# Minibinder contacts with a PaaI family thioesterase

This site on a PaaI family thioesterase posed a mixed chemical problem. A strand edge offered backbone hydrogen bonds, while the neighbouring helices and loops placed nonpolar side chains close to histidines and charged groups. A 63-residue minibinder had to meet these different surfaces within one small fold. All structures and outcomes described here were computed, and none was measured experimentally.

Target sequence: MDLESHYKSLANMYHAAPINEFFPPSVTISKGCSEVGLAVRQDYFHAANSLHGSVYFKLLDDSAFFAANSIEPNVFVFTVKFTTTITKPVLSGFVKAQGKIDKIEGKKIWASSVMTDDLGEVVAKGEGLFLPSPHKLSDVESYKP

Starting binder sequence: RDFVISITQKFENLSLALAREDAQFLERIARQKFGLDDADTKITITEDPDGTITIEIEFRFPQ

Modelled complex:
Amino acid sequence: MDLESHYKSLANMYHAAPINEFFPPSVTISKGCSEVGLAVRQDYFHAANSLHGSVYFKLLDDSAFFAANSIEPNVFVFTVKFTTTITKPVLSGFVKAQGKIDKIEGKKIWASSVMTDDLGEVVAKGEGLFLPSPHKLSDVESYKP
Amino acid sequence: RDFVISITQKFENLSLALAREDAQFLERIARQKFGLDDADTKITITEDPDGTITIEIEFRFPQ
Repeated sequence: MDLESHYKSLANMYHAAPINEFFPPSVTISKGCSEVGLAVRQDYFHAANSLHGSVYFKLLDDSAFFAANSIEPNVFVFTVKFTTTITKPVLSGFVKAQGKIDKIEGKKIWASSVMTDDLGEVVAKGEGLFLPSPHKLSDVESYKP
Repeated sequence: RDFVISITQKFENLSLALAREDAQFLERIARQKFGLDDADTKITITEDPDGTITIEIEFRFPQ
């Protein structure tokens, strides 16, 4: 499978994941990079009426994950650790998380992501470590162009 | 032997009560996202001297 088919297959798998019925994001994947976008909904808010920290985490981790898995066409990578730093609340509009590979050391893939609001201001950042897993991408029915 | 996944989330301006609520939802999202239904969890919430709230979630499961 060529890399363009791999990127399309990753995106289709993402859209098919059940959790993403509640969080219907957009995704664009290229070599070592990704962008994940999400329209902000009140169902994503905590009791003080701004975006839950877990939603920031999901988008930042997802975009860093896709950046990392973009260069691994055979197996899933998985998150070993991930740190999210939230610096600005989000009350409406949409957010985008832009993920990139920072460093590759053997099997270790370090990747980070930056989240911006619809004004282009940074609202959060994430960074993490990803490792290849034994779970083959070809075993996932939705992993197809 | 034990496999550990570590999730850390830092907030600059969040109350401790809201941090506890956020940590519960963060745990559910991470379990669903990573397929960790059977993992043991440890959740730690701390406040740094500068007012930053740190949520740490550790998922541990035997191989």

In the starting model, the binder's first strand paired with the target strand spanning F78 to I86, and its first helix lay across target H52, G53, S54 and F57. These two binder elements are called the strand and the helix below. Each trial mutated the best design so far and was compared with it. Residues belong to the binder unless identified as the target's.

## The helix face and the paired strand

Trial 1 combined F11K in the strand with L26Q in the helix and gave a far poorer predicted binder. F11 had packed against target G53 and I86, and L26 against target S54 and F57. The variant could not be placed reliably on the target. Putting polar groups into both packing sites probably carried a desolvation cost, although their separate effects were unresolved.

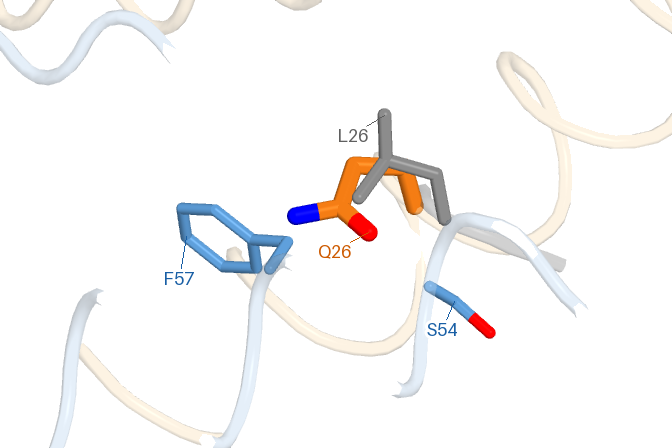
L26Q beside target S54 and F57, with the old side chain in gray, the new one in orange and target residues in blue. Throughout, dashed lines are the polar contacts of just the one model drawn; the text goes by what most predictions agree on, which may be fewer bonds.

In trial 2, the helix received L26N and A30L, and the modelled interface deteriorated sharply. Both original residues had touched target F57, and no dependable binding arrangement remained. Asparagine may have covered the aromatic ring poorly, as glutamine may have before it, while leucine could have crowded the space that alanine occupied.

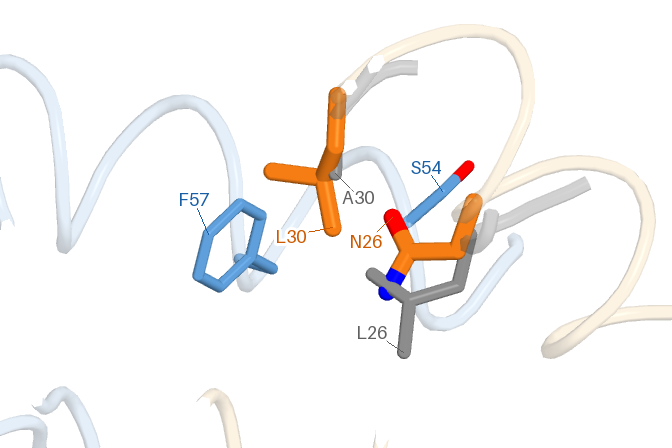
L26N and A30L with target S54 and F57.

Trial 3 made the strand mutation K10R, which left predicted binding essentially unchanged, and it was not kept. Like lysine, arginine packed against target T85 and formed backbone hydrogen bonds with target T84 and I86. Main-chain pairing plausibly depended little on which long, positive side chain was attached.

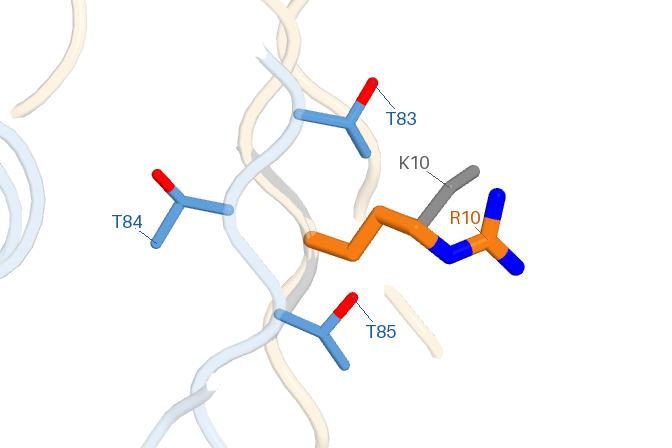
K10R alongside target T83, T84 and T85.

With V4L and Q9K in the strand, trial 4 produced a much poorer predicted binder. V4 had only grazed target V80, whereas Q9 had packed against target G53, T84 and I86 and hydrogen-bonded to that glycine's backbone. The variant had no well-defined position. Burying a lysine charge was a possible cause, but V4L could not be excluded.

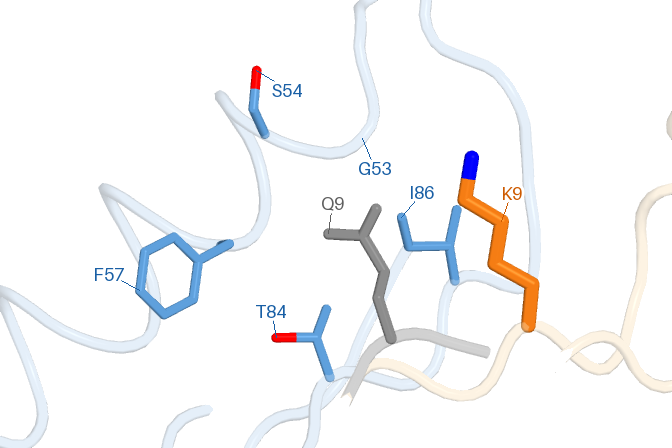
Q9K overlaid on the earlier design's pose, near target G53, F57, T84 and I86.

Trial 5 introduced I5N in the strand, E12A in the following loop, and F25W and Q32I in the helix. The modelled interface deteriorated greatly, and the binder's placement became uncertain. Previously, I5 had brushed target T79 and V80, E12 had met target T87, F25 had covered target H52 and S54, and Q32 had touched target I19. Tryptophan may have been too bulky, but any of the mutations could have contributed.

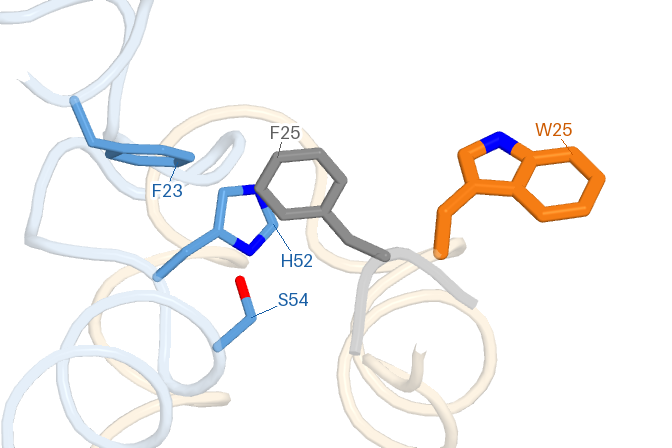
F25W overlaid on the earlier design's pose, with target F23, H52 and S54.

The strand mutations S6P, T8G, Q9N and F11Y made trial 6 a far poorer predicted binder. S6 and T8 had paired with the backbone of target V80, F82 and T84, while Q9 and F11 had packed against target G53 and I86. No reliable complex emerged. Proline lacks a backbone hydrogen-bond donor and glycine adds flexibility, so disrupted strand pairing was a reasonable, though unisolated, explanation.

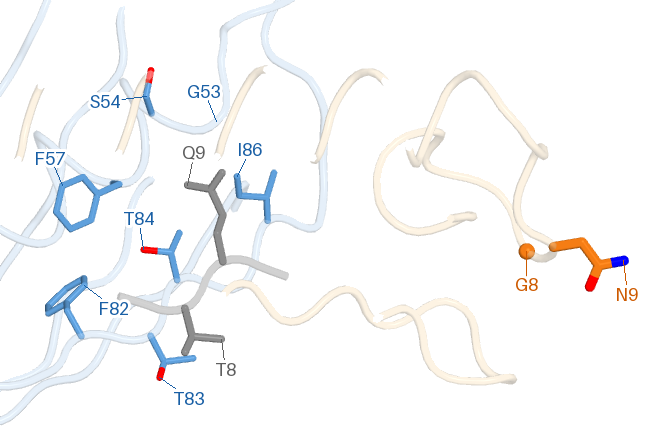
Q9N and T8G overlaid on the earlier design's pose, with target G53, F82, T83, T84 and I86.

## The histidine loop and neighbouring surfaces

Trial 7 changed the helix by D22E alone, and the modelled interface improved. Aspartate had hydrogen-bonded to target H52 and to the backbone of target G53 and S54. Glutamate kept the bonds to target H52 and G53 and added packing against the histidine, although the bond to target S54 and L26's packing on that serine were lost. The extra methylene may have let the carboxylate reach its partners more comfortably. D22E was carried forward.

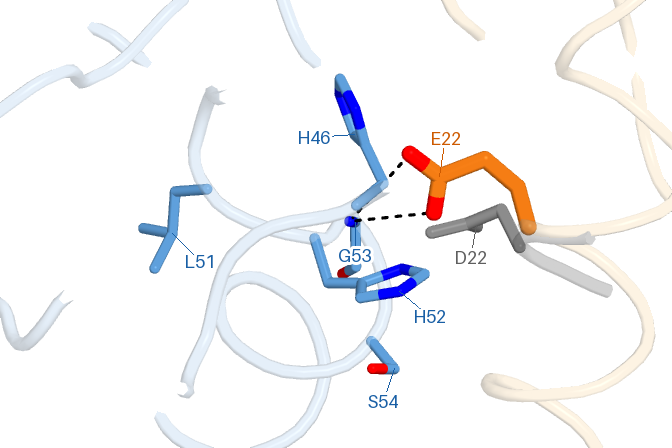
D22E among target H46, H52, G53 and S54.

Trial 8 combined S6T and K10I in the strand with I29L and Q32F in the helix, yielding a better predicted binder. T6 and I10 preserved the backbone pairing, and I10 still met target T85. Position 29 shifted from target F23, S54 and F57 to target I19 and S54, while F32 took over glutamine's contact with target I19. Elsewhere, I5 gained packing, and Q9 and K33 lost some. Beta-branched residues favor strands and phenylalanine offers a broad nonpolar face, so either feature might have helped. All four mutations entered the best design so far.

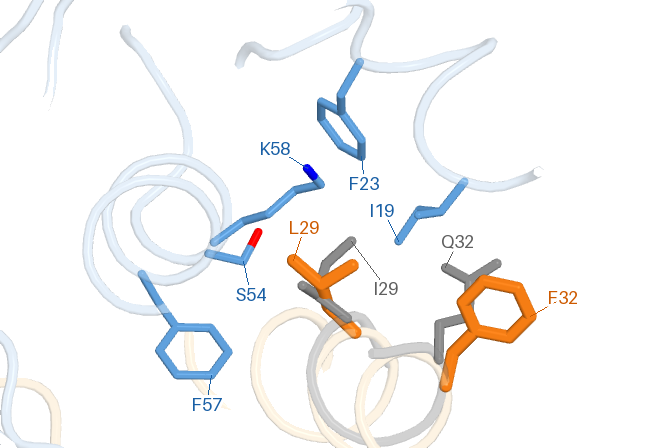
I29L and Q32F with target I19, F23, S54 and F57.

In trial 9, F11W in the strand accompanied L18F, E21L and E22Q in the helix, and the modelled interface deteriorated severely. W11 still packed against target G53 and I86, F18 still met target A48, and Q22 retained the hydrogen bonds to target H52 and G53. However, Q22 no longer packed against that histidine, and L21 merely grazed it, giving up E21's contact with target H46. Removing two negative charges may have mattered, but the largely preserved contacts did not explain so large a decline.

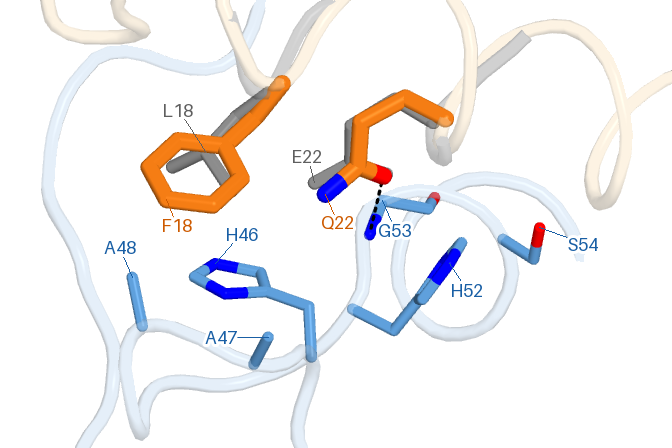
E22Q and L18F near target H46, A48, H52 and G53.

Trial 10 paired F3Q in the strand with E22M in the helix and gave a poorer predicted binder. F3 had rested against target F78, whereas glutamine found no lasting partner. Methionine packed against target H46 and H52 but lacked glutamate's hydrogen bonds. The loss of aromatic packing, of polar bonding, or of both could have been responsible.

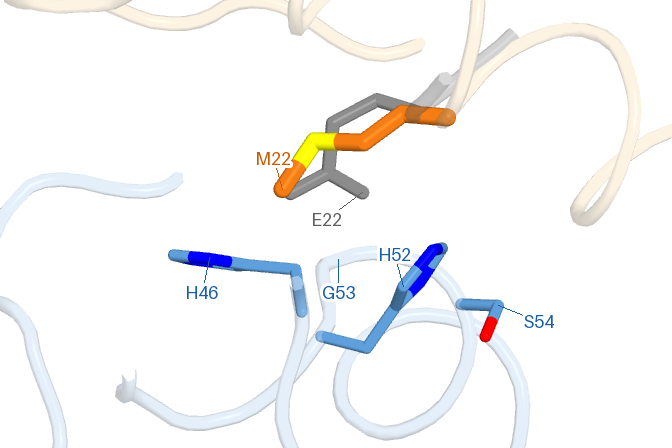
E22M beside target H46, H52, G53 and S54.

## The strand edge and the polar flanks

The modelled interface deteriorated in trial 11, which carried only I5L in the strand. Isoleucine had packed against target V80, and leucine reached target T79 as well. L29 gained contacts with target F23 and F57, while A30 lost its contact with the latter. These changes offered no clear explanation, although leucine's weaker preference for strands may have played a part.

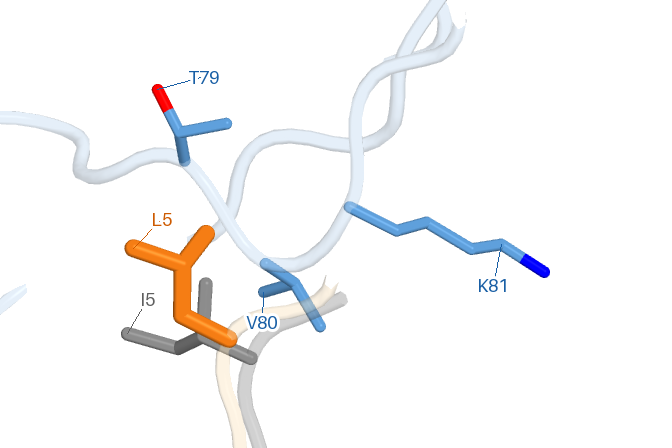
I5L alongside target T79, V80 and K81.

Trial 12 placed F3D in the strand and E21R, E22K and K33E in the helix, producing a far poorer predicted binder. F3 had contacted target F78, E21 and E22 had met target H46 and H52 respectively, and K33 had formed salt bridges with target D61 and D62. The variant could not be positioned with confidence. Glutamate at 33 would probably repel those aspartates, and lysine at 22 could not accept hydrogen bonds through its side chain, but neither effect was tested alone.

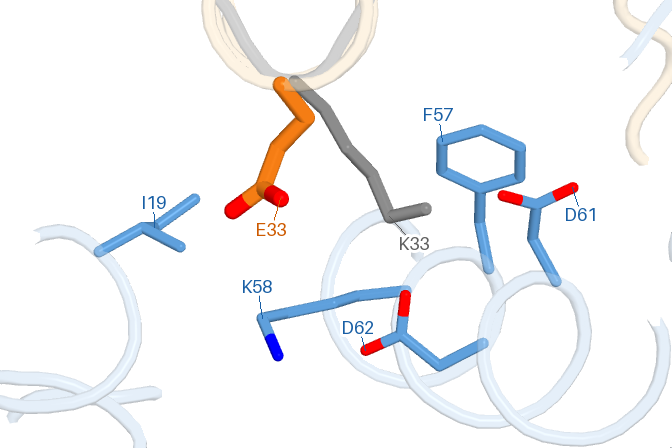
K33E overlaid on the earlier design's pose, with target K58, D61 and D62.

E21M, the sole mutation of trial 13, gave a poorer predicted binder. Glutamate at this helix position had packed against target H46, while methionine made only glancing contact with target A47 and H52. As with leucine earlier, a nonpolar side chain appeared less suited to this histidine-bearing loop.

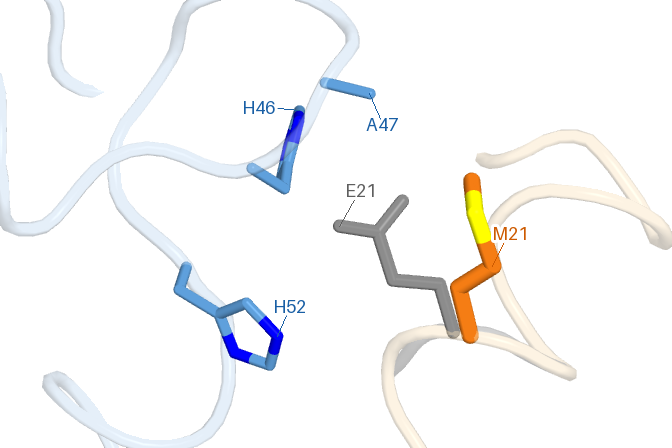
E21M near target H46, A47 and H52.

## The surface between the target's strand and helix

Trial 14 combined Q9L in the strand with F25M in the helix, and the modelled interface improved. Leucine gave up glutamine's hydrogen bond to the backbone of target G53, kept the packing against target G53 and I86, and added target T84. M25 met target H52, as phenylalanine had. I10, E21 and K33 gained packing against target T83, H52 and D61 respectively, while I5 and A30 lost contacts. Position 9 may have favored a nonpolar group, consistent with the earlier lysine and asparagine variants, although F25M could equally have helped. Both mutations were retained.

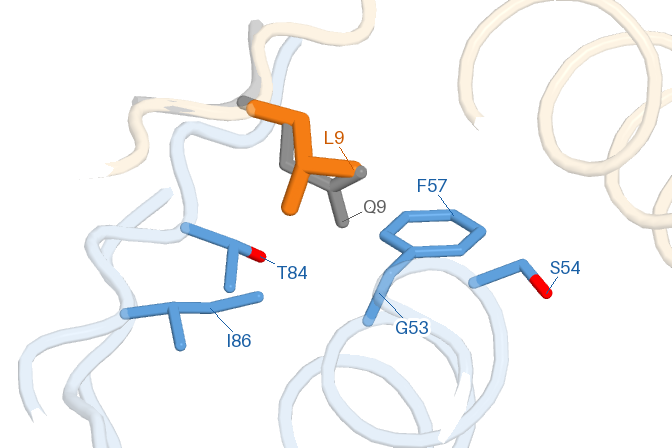
Q9L among target G53, F57, T84 and I86.

In trial 15, the strand mutation I5F resulted in a poorer predicted binder. Isoleucine had only skimmed target T79 and V80, and phenylalanine packed against both, while F34 lost contact with target D61. As with I5L, more local contact brought no benefit, suggesting that isoleucine served mainly to support the strand's shape.

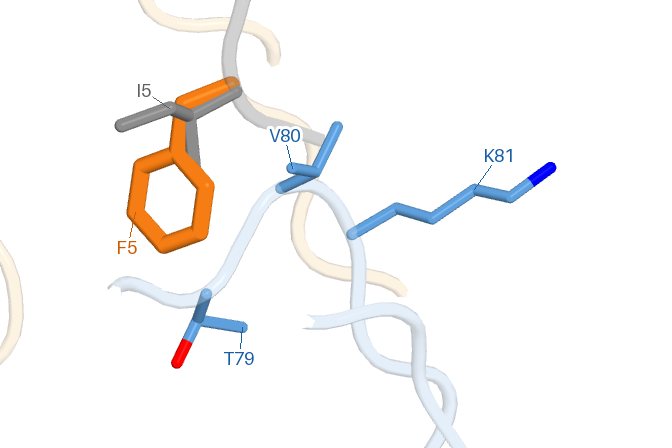
I5F beside target T79, V80 and K81.

Trial 16 introduced I10T in the strand, E12D in the loop, and M25S and L29S in the helix. The modelled interface deteriorated sharply, leaving no trustworthy placement. Besides pairing with the target backbone, I10 had packed against target T83 and T85, and E12 against target T87. M25 had covered target H52, and L29 had met target I19, F23 and S54. The smaller, more polar replacements probably removed too much packing surface between them.

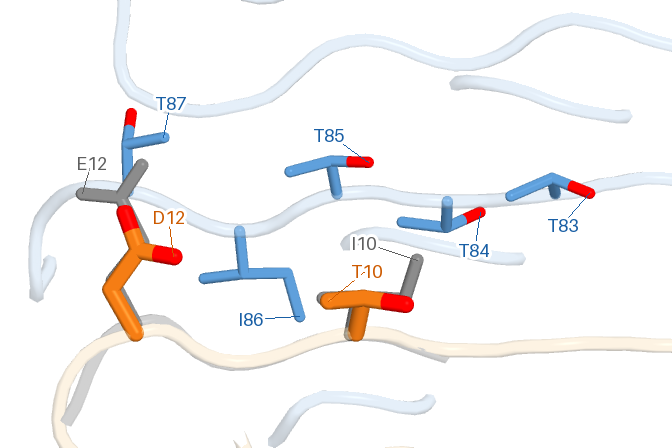
I10T and E12D along target T83 to T87.

Trial 17 put L18P into the helix, and predicted binding stayed about the same. Leucine had packed against target H46 and A48, and proline kept only the histidine contact. E12 gained packing against target T85, and L14 against target I86 and K88, which may have offset the loss. The mutation was not adopted.

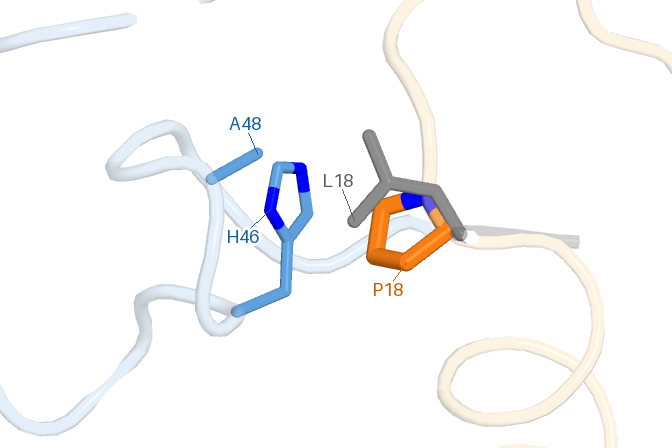
L18P with target H46 and A48.

## The interface as a whole

The best design overall came from trial 14 and was a far better predicted binder than the start, with a confidently modelled interface. It carried S6T, Q9L, K10I, D22E, F25M, I29L and Q32F.

Final binder sequence: RDFVITITLIFENLSLALAREEAQMLERLARFKFGLDDADTKITITEDPDGTITIEIEFRFPQ

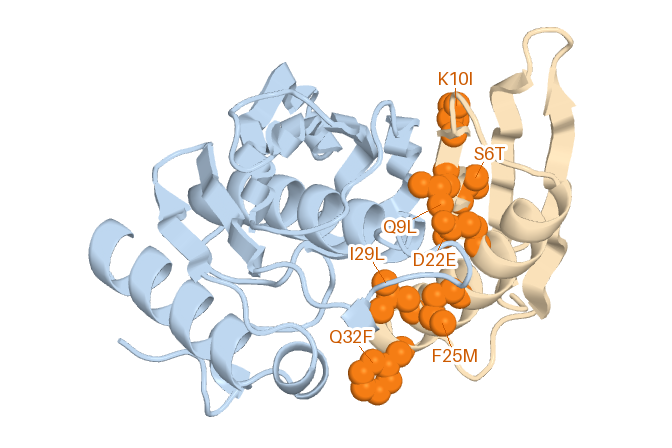
The final complex, with the target in pale blue, the binder in pale orange and side chains that differ from the start as orange spheres.

The predictions favored a regular strand whose positions 6, 8 and 10 paired with the backbone of target V80, F82, T84 and I86. Beta-branched residues suited this strand, most clearly isoleucine at 5. Nonpolar packing came from F3 against target F78, L9 and F11 against target G53 and I86, and I7, L26 and F34 around target F57. M25 covered target H52, and L29 and F32 met target I19. The favored charges were glutamates at 21 and 22 beside target H46 and H52, each supported by a single mutation, and lysine at 33 facing target D61 and D62.

The predictions argued directly against leucine or phenylalanine at 5 and methionine at 21. Less certainly, because the mutations came in groups, they disfavored proline or glycine within the paired strand, charge reversals on the helix, and small polar or charged replacements at the nonpolar packing positions.